The site on this bacterial DUF1330 domain-containing protein poses a problem of polar recognition. Much of it is loop, where exposed backbone groups lie among arginines, glutamates and a few hydrophobic side chains, with strands and a helical surface alongside. A binder that covers these polar groups must compensate them for the water it displaces.

The target sequence is: MIKPAYWMARSQVINPAEYSEYVKRAGPASRDYGAEILSRGGRFEILEGTLQFQRFVLVKYPSFDAAMDFYHSQAYREAAAFRLSGAGINELVIVEGEDSG

The binder is an antibody Fv, whose heavy chain (HC) and light chain (LC) start as: VH: EVQLLESGGGLVQPGGSLRLSCAASGFTFDNYWMSWVRQAPGKGLEWVSSIDPDGDNIYYADSVKGRFTISRDNSKNTLYLQMNSLRAEDTAVYYCARLNSYESYNNGYFDVWGQGTTVTVSS VL: QAVLTQPASLSASPGASASLTCTLRSGINVGTKPIYWYQQKPGSPPQYLLRYQSDSDKQQGSGVPSRFSGSKDASANAGILLISGLQSEDEADYYCMIRHWGRDVFGGGTKLTVL

A model of the two together, with the target as the first chain:
């Protein structure tokens, strides 16, 4: 049984216009890898810790390998260039789920 | 020119229903969270509801949950508020507002407001 | 207890400064909440002024003069809107707002009179 994986990110948005270019490209490209958006910039509450990030993302993929393949894809690299130009700071992790897809 | 124009307000009895509309123009409507904010006569602002660009995430104030339904039709650039089981305390000017969110709801601010439509709930 | 408390009114002279406070309910830490400020003149919808989280995380609304600024007083658990060099057109109602537990919450508003 192949376990799903979760793409989890928290972001500091520095240049909103350039960051939006990243989001516009990354979202559609992720769908080729089976992405299911569970939360992308919706409301959140910091219960413990400090308010350092303004945006939280949770995306389900059909497998750990699918999520990793997307991260390493040319399409993602091209999208991420808009973010890596200084438009935002991401902390991004892919974790394997315990649920069954 | 970015504009929001509300309509559908009026006088209604307690327990009645109204549907408000907000026609949007001058911007790509389906890129934005949209909200309703109301102001009772002589009172302050009260957030009512917000809806994301795709209609997937919807939030309500406790005072209206279960009675009001926010929706949008992106093909018509229109935001709606269906108000059921209306009460006297729902009497207010209802503003349509665009949320400038920078891809994050929590960092959004209401950057464009309509002129409002008045709802009066009275016997 | 109200989530946000603002004084109902405040008066100040032209050219002076006004400091408008927005006090958060006990149990909500101002340090974790960006404070949004809106201005409303009679007969008009509100207009966005600015957001303040910290000196390194703040945002001025388009066309809003730099004499409007935000800050926080951690000891009072309050957000502050400072208006310097007061002008007659600054006479308005001012609302603070936070997002708390999935809700947008406005303060009761402060009527600023410029005498």
């Amino acid at each position: 049984m192949i376990k799903p994986a979760y793409w989890m990110a928290r972001s500091q948005v520095i240049n909103p216009a350039e960051y939006s270019e990243y989001v516009k490209r990354a979202g559609p490209a992720s769908r080729d890898y089976g992405a299911e958006i569970l939360s992308r910039g919706g409301r959140f509450e910091i219960l413990e810790g400090t308010l350092q990030f303004q945006r939280f993302v949770l995306v389900k993929y059909p497998s750990f390998d699918a999520a990793m393949d997307f991260y390493h894809s040319q399409a993602y690299r091209e999208a991420a260039a808009f973010r890596l130009s200084g438009a935002g700071i991401n902390e991004l992790v892919i974790v394997e789920g315990e649920d069954s897809g | 020119e970015v504009q929001l124009l509300e309509s559908g307000g009026g006088l209604v009895q307690p327990g009645g229903s109204l549907r408000l509309s907000c026609a949007a123009s001058g911007f790509t409507f389906d890129n934005y969270w949209m909200s309703w904010v109301r102001q009772a006569p002589g009172k302050g602002l009260e957030w009512v509801s917000s809806i994301d660009p795709d209609g997937d995430n919807i939030y309500y104030a406790d005072s209206v949950k279960g009675r009001f339904t926010i929706s949008r039709d992106n093909s018509k650039n229109t935001l709606y508020l269906q108000m059921n089981s209306l009460r006297a305390e729902d009497t207010a000017v209802y503003y349509c507002a665009r949320l400038n969110s920078y891809e994050s709801y929590n960092n959004g601010y209401f950057d464009v407001w309509g002129q409002g439509t008045t709802v009066t709930v009275s016997s | 207890q109200a989530v946000l408390t603002q004084p109902a009114s405040l008066s100040a002279s032209p050219g002076a400064s006004a400091s408008l406070t927005c006090t958060l309910r006990s149990g909500i830490n101002v340090g974790t909440k960006p404070i949004y400020w809106y201005q409303q003149k009679p007969g008009s919808p509100p207009q966005y002024l600015l957001r303040y989280q910290s000196d390194s995380d703040k945002q001025q609304g388009s066309g809003v003069p730099s004499r409007f600024s935000g800050s926080k007083d951690a000891s009072a658990n309050a957000g502050i809107l400072l208006i310097s060099g007061l002008q007659s057109e600054d006479e308005a109602d001012y609302y603070c707002m936070i997002r708390h537990w999935g809700r947008d919450v406005f303060g009761g508003g402060t009527k600023l009179t410029v005498l």

Residues are numbered sequentially along each chain, not by an antibody convention, and those without an HC or LC prefix belong to the target. All structures and binding effects described here are computed rather than measured. Each step makes one or more replacements in the working design, the best variant so far, and is compared with it.

In the starting model, HC Y59 in CDR-H2, HC Y105 and HC N106 in CDR-H3, and LC W101 and LC G102 in CDR-L3 hydrogen-bond to the target loop between G41 and E45. LC K33 in CDR-L1 forms a salt bridge with E45, while other CDR-H3 residues reach the helical surface around S20 and the strand residues Q54 and R55.

If HC Y102→F/HC Y105→R is introduced into the binder, binding is predicted to weaken greatly. Of these CDR-H3 tyrosines, HC Y102 rests on P16, while HC Y105 lies against G42 and R43 and bonds backbone to backbone with G41. The variant cannot be placed reliably on the target, so its contacts are unknown. Repulsion between the new arginine and R43 is plausible, although this step alone does not separate the two replacements.

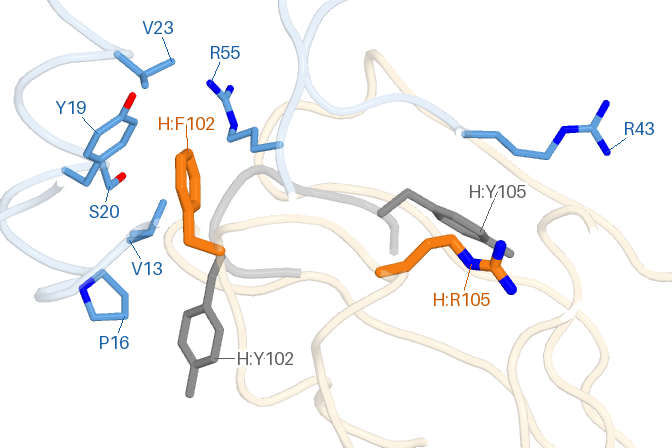
HC Y102→F/HC Y105→R near P16, S20, R43 and R55, with old side chains in gray, new ones in orange and target residues in blue. Each close-up shows one of several predicted models, with close polar atoms joined by dashes; the text counts only contacts that most of the models share.

Taken on its own, LC G102→S appears in the predictions to disfavor binding strongly. The backbone of this CDR-L3 glycine hydrogen-bonds to R43, and the serine variant yields no dependable complex. Glycine takes little room and adopts conformations that are difficult for other residues, so a side chain may disturb this arrangement.

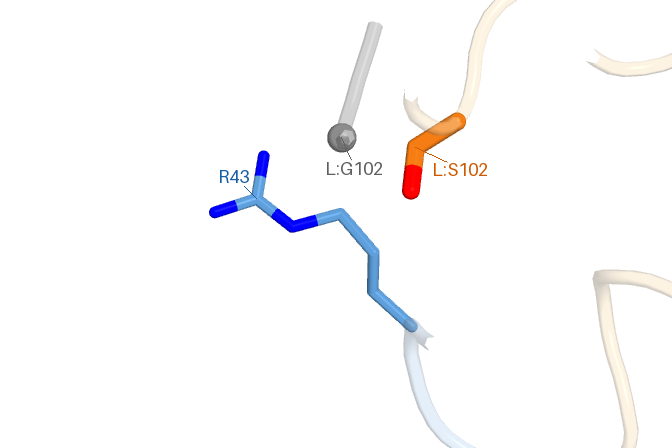
LC G102→S beside target R43.

Predicted affinity after LC G102→Y stands far below that of the working design. The fate of the bond to R43 cannot be followed, because the modelled orientation is uncertain. Since a small and a large side chain both fare badly, the likelier explanation is the loss of glycine itself.

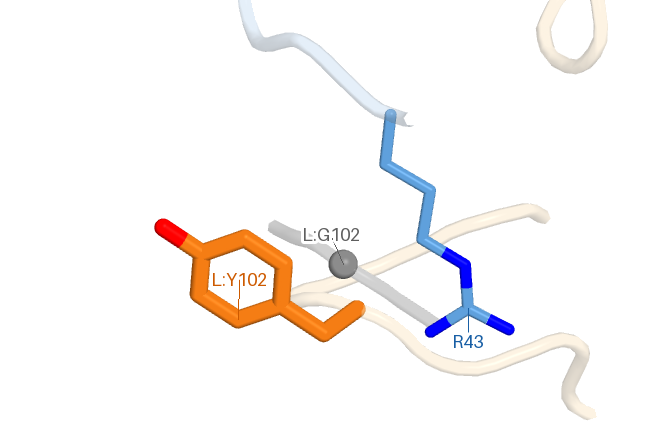
LC G102→Y beside target R43.

Next to the working design, the HC N106→E/LC P34→W variant is expected to bind far worse. HC N106 touches F44 and hydrogen-bonds to its backbone, and LC P34 in CDR-L1 sits against L51. Glutamate lacks the amide's hydrogen-bond donor and tryptophan is much bulkier than proline, but without a trustworthy structure either could be responsible.

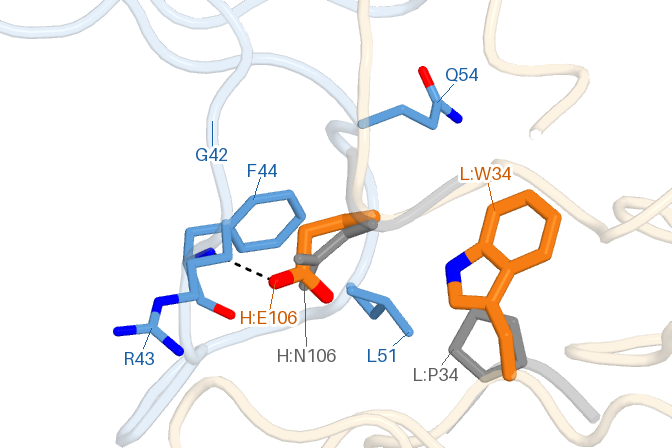
HC N106→E/LC P34→W with target R43, F44, L51 and Q54.

Carrying HC Y102→F alone, the binder is essentially unchanged in predicted binding, and the tyrosine stays. Phenylalanine rests on P16 just as tyrosine does, which suggests that this contact needs no hydroxyl. The result also points to HC Y105→R as the likely source of the loss in the first step.

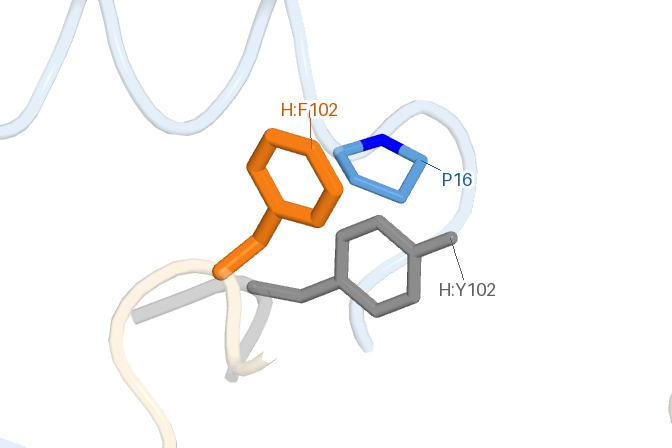
HC Y102→F beside target P16.

If HC Y59→F/HC Y102→V is introduced, binding is expected to weaken. HC Y59 lies against R43 and hydrogen-bonds to its backbone, a bond that a phenylalanine side chain cannot supply, while valine removes the ring that meets P16. The model settles on no clear binding mode, and the cost cannot be divided between them.

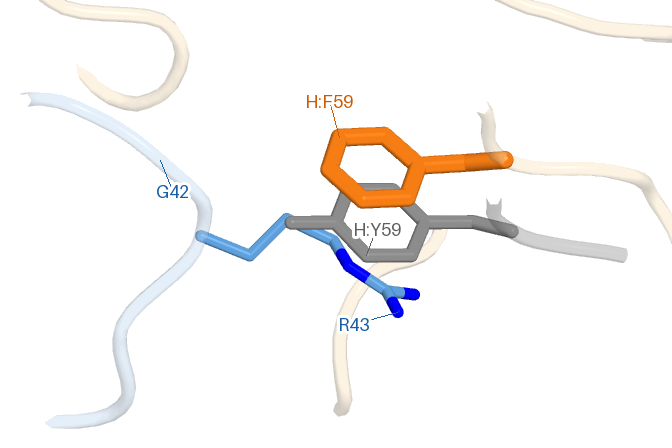
HC Y59→F with target G42 and R43.

Taken together, HC Y59→F/LC W101→L appears to disfavor modelled binding heavily. The tyrosine hydroxyl is again removed, now along with an indole that lies against E45. Leucine could in principle keep the backbone hydrogen bond from LC W101 to E45, but the predicted complex is too uncertain to show whether it does.

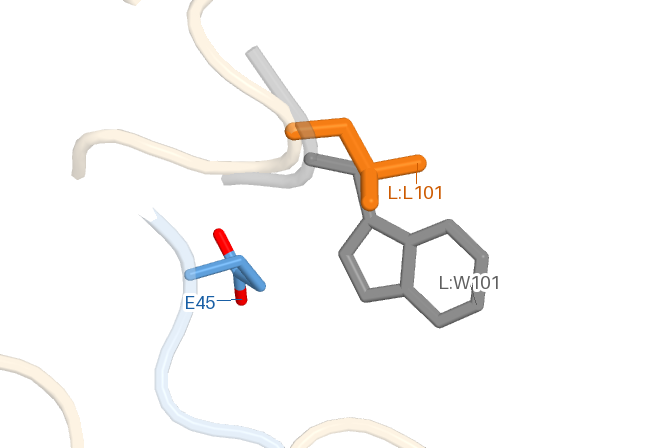
LC W101→L beside target E45.

Computed affinity after HC Y105→T/LC Q53→M falls far below that of the working design. LC Q53 in CDR-H3's neighboring light chain only grazes L51 from CDR-L2, whereas HC Y105 engages G41, G42 and R43. Exchanging that ring for a short, branched side chain is the more obvious suspect, although neither replacement is isolated and no reliable geometry emerges.

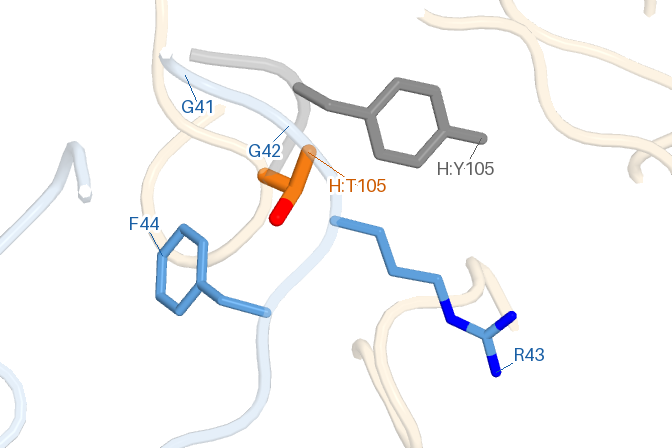
HC Y105→T with target G41, G42, R43 and F44.

Compared with the working design, the LC K33→R/LC W101→K variant is predicted to bind much worse. Both original residues address E45, the lysine by charge and the tryptophan by packing and a backbone bond. The new contacts cannot be assigned, but additional positive charge near this glutamate seems a poor substitute for the existing fit.

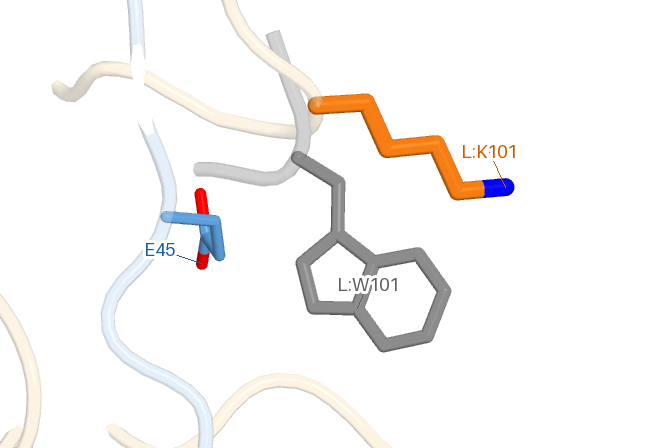
LC W101→K beside target E45.

With HC N106→S/LC G102→A, the binder is severely impaired in predicted binding. Serine may be too short to reach the F44 backbone as asparagine does, and alanine displaces the glycine that bonds to R43. No credible placement is obtained, though the loss agrees with the earlier replacements of that glycine. The working design is still the starting sequence.

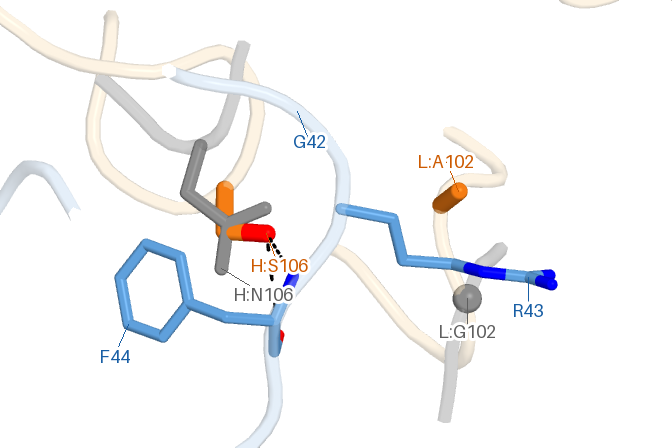
HC N106→S/LC G102→A with target G42, R43 and F44.

If HC N57→M is introduced, binding is predicted to improve greatly, and this variant becomes the working design. The CDR-H2 asparagine has no consistent contact with the target, whereas methionine lies against S39 and R40. Its long, flexible, nonpolar side chain probably covers strand surface that asparagine leaves open.

The interface also shifts elsewhere. HC N31 gains a hydrogen bond to K24, and HC D56 a salt bridge to target R31. HC Y102 moves from P16 to S20, and HC E103 ceases to pack against S20 and V23. Part of the gain may come from this resettling.

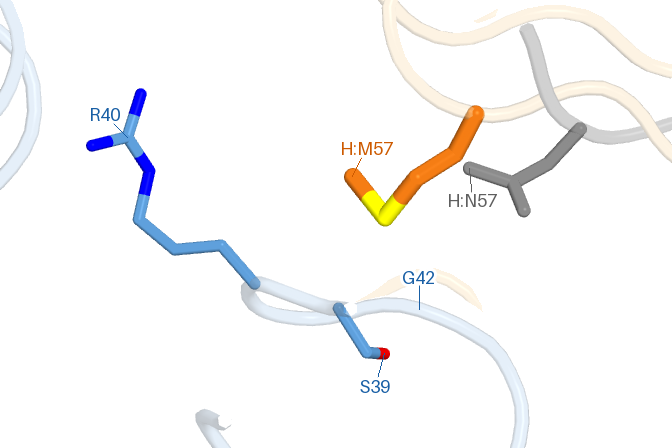
HC N57→M with target S39, R40 and G42.

As a pair, HC E103→Q/LC G102→S appears to disfavor computed binding and is not retained. HC E103 in CDR-H3 now touches V13, P16 and Y19. Glutamine instead contacts V23 and hydrogen-bonds to S20, keeping the backbone bond to R55. LC S102 touches R43 and bonds to the F44 backbone, in place of glycine's bond to R43. Meanwhile HC Y102 slides from V23 and K24 to P16 and A17. Serine can thus be accommodated in this background, but the new contacts of the pair apparently do not repay those surrendered.

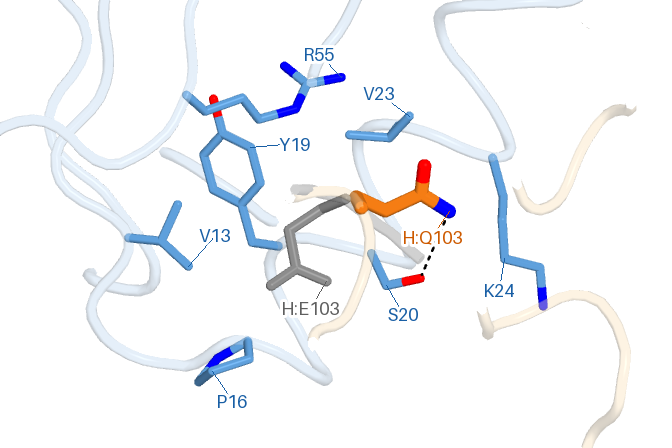
HC E103→Q with target V13, P16, Y19, S20, V23 and R55.

Predicted affinity after HC N106→Q/LC T32→R stands above that of the working design, and both replacements are carried forward. Glutamine preserves the amide and the interactions with F44, and its extra length accompanies a new contact with R43. In CDR-L1, arginine keeps threonine's contact with L51 and adds hydrogen bonds to the backbone of I46 and G49, as suits a long donor beside an exposed loop. Either replacement, or both, may account for the gain.

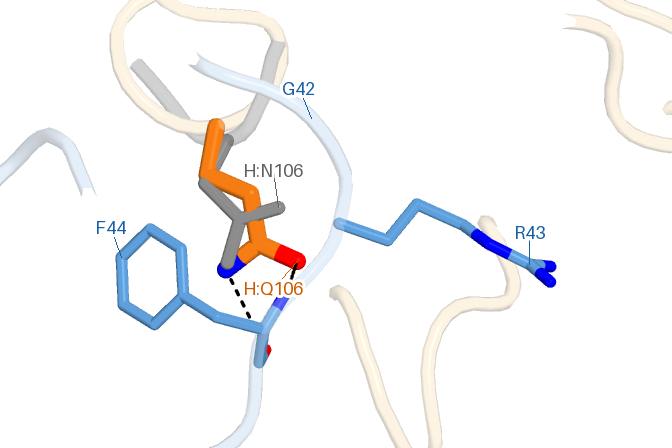
HC N106→Q with target G42, R43 and F44.

Next to this working design, the HC D54→E variant is modelled to bind about equally well and is not adopted. Either acid at this CDR-H2 position forms a salt bridge with R40, suggesting that charge matters more than length. The backbone bond from LC G102 to R43 disappears without an evident net cost, so that bond alone may not explain the preference for glycine.

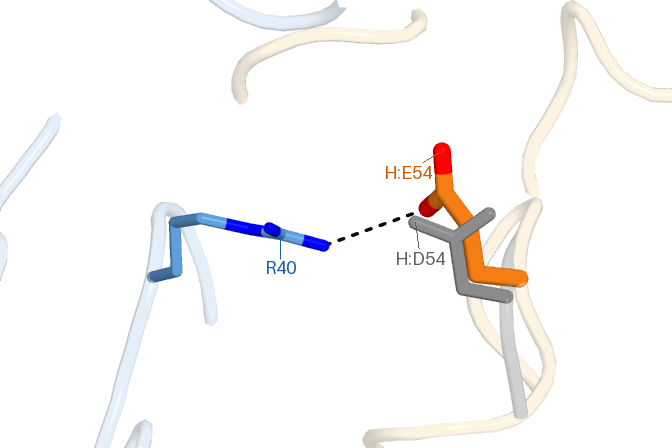
HC D54→E beside target R40.

Carrying HC N31→D/HC M57→K, the binder is greatly impaired in predicted binding. In CDR-H1, aspartate scarcely reaches K24 despite its complementary charge, whereas asparagine hydrogen-bonds to it. Lysine leaves methionine's place on S39 and R40 for G42, HC W33 loses its contact with G42, and the salt bridges from HC D54 and HC D56 to R40 are lost. A positive charge may disrupt this network around R40, although the two replacements are not separated.

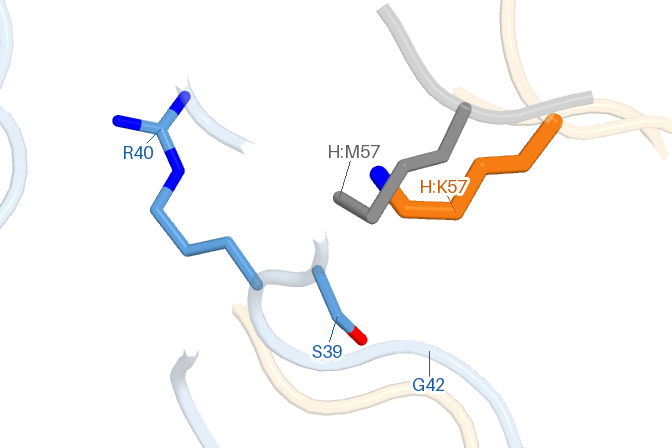
HC M57→K with target S39, R40 and G42.

If HC E103→G/HC Y105→I is introduced, binding is expected to weaken sharply. Glycine gives up the packing on V13 and Y19 and the backbone bond to R55, and merely brushes G41 and R55. Isoleucine keeps the backbone bond to G41 but lacks tyrosine's contacts with G42 and R43. HC M57 also withdraws from R40, and HC Y102 from V23 and K24, which suggests that the effects of these CDR-H3 changes spread across the interface.

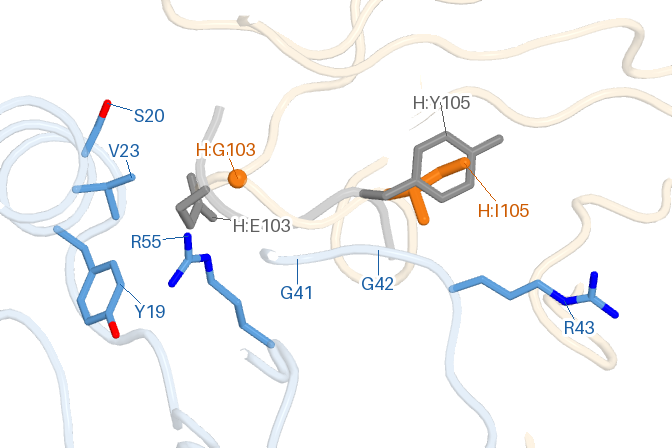
HC E103→G/HC Y105→I with target Y19, G41, G42, R43 and R55.

The best design of the series therefore carries HC N57→M/HC N106→Q/LC T32→R. It is predicted to bind far better than the start, with moderate confidence in the modelled interface.

Its sequence is: VH: EVQLLESGGGLVQPGGSLRLSCAASGFTFDNYWMSWVRQAPGKGLEWVSSIDPDGDMIYYADSVKGRFTISRDNSKNTLYLQMNSLRAEDTAVYYCARLNSYESYQNGYFDVWGQGTTVTVSS VL: QAVLTQPASLSASPGASASLTCTLRSGINVGRKPIYWYQQKPGSPPQYLLRYQSDSDKQQGSGVPSRFSGSKDASANAGILLISGLQSEDEADYYCMIRHWGRDVFGGGTKLTVL

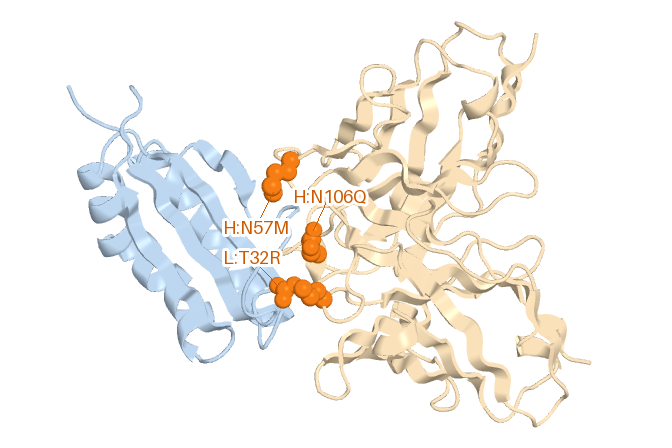
The whole final complex, with the target in pale blue, the binder in pale orange and side chains that differ from the start as orange spheres.

Against this target, the predictions favor a binder that hydrogen-bonds to the exposed loop backbone while packing against the residues along it. Tyrosines at HC 59 and HC 105, an amide at HC 106 and arginine at LC 32 fill this role, with LC K33 and LC W101 holding E45. The clearest single gain comes from methionine at HC 57, lying on S39 and R40 beside the acids at HC 54 and HC 56. HC N31, an aromatic ring at HC 102 and HC E103 cover the helical side.

The predictions tolerate either acid at HC 54 and, in the starting background, phenylalanine at HC 102. They argue against replacing glycine at LC 102. On the less direct evidence of paired replacements, they also disfavor positive charge at HC 57, HC 105 or LC 101, and the trimming of aromatic side chains that lie along the target loop.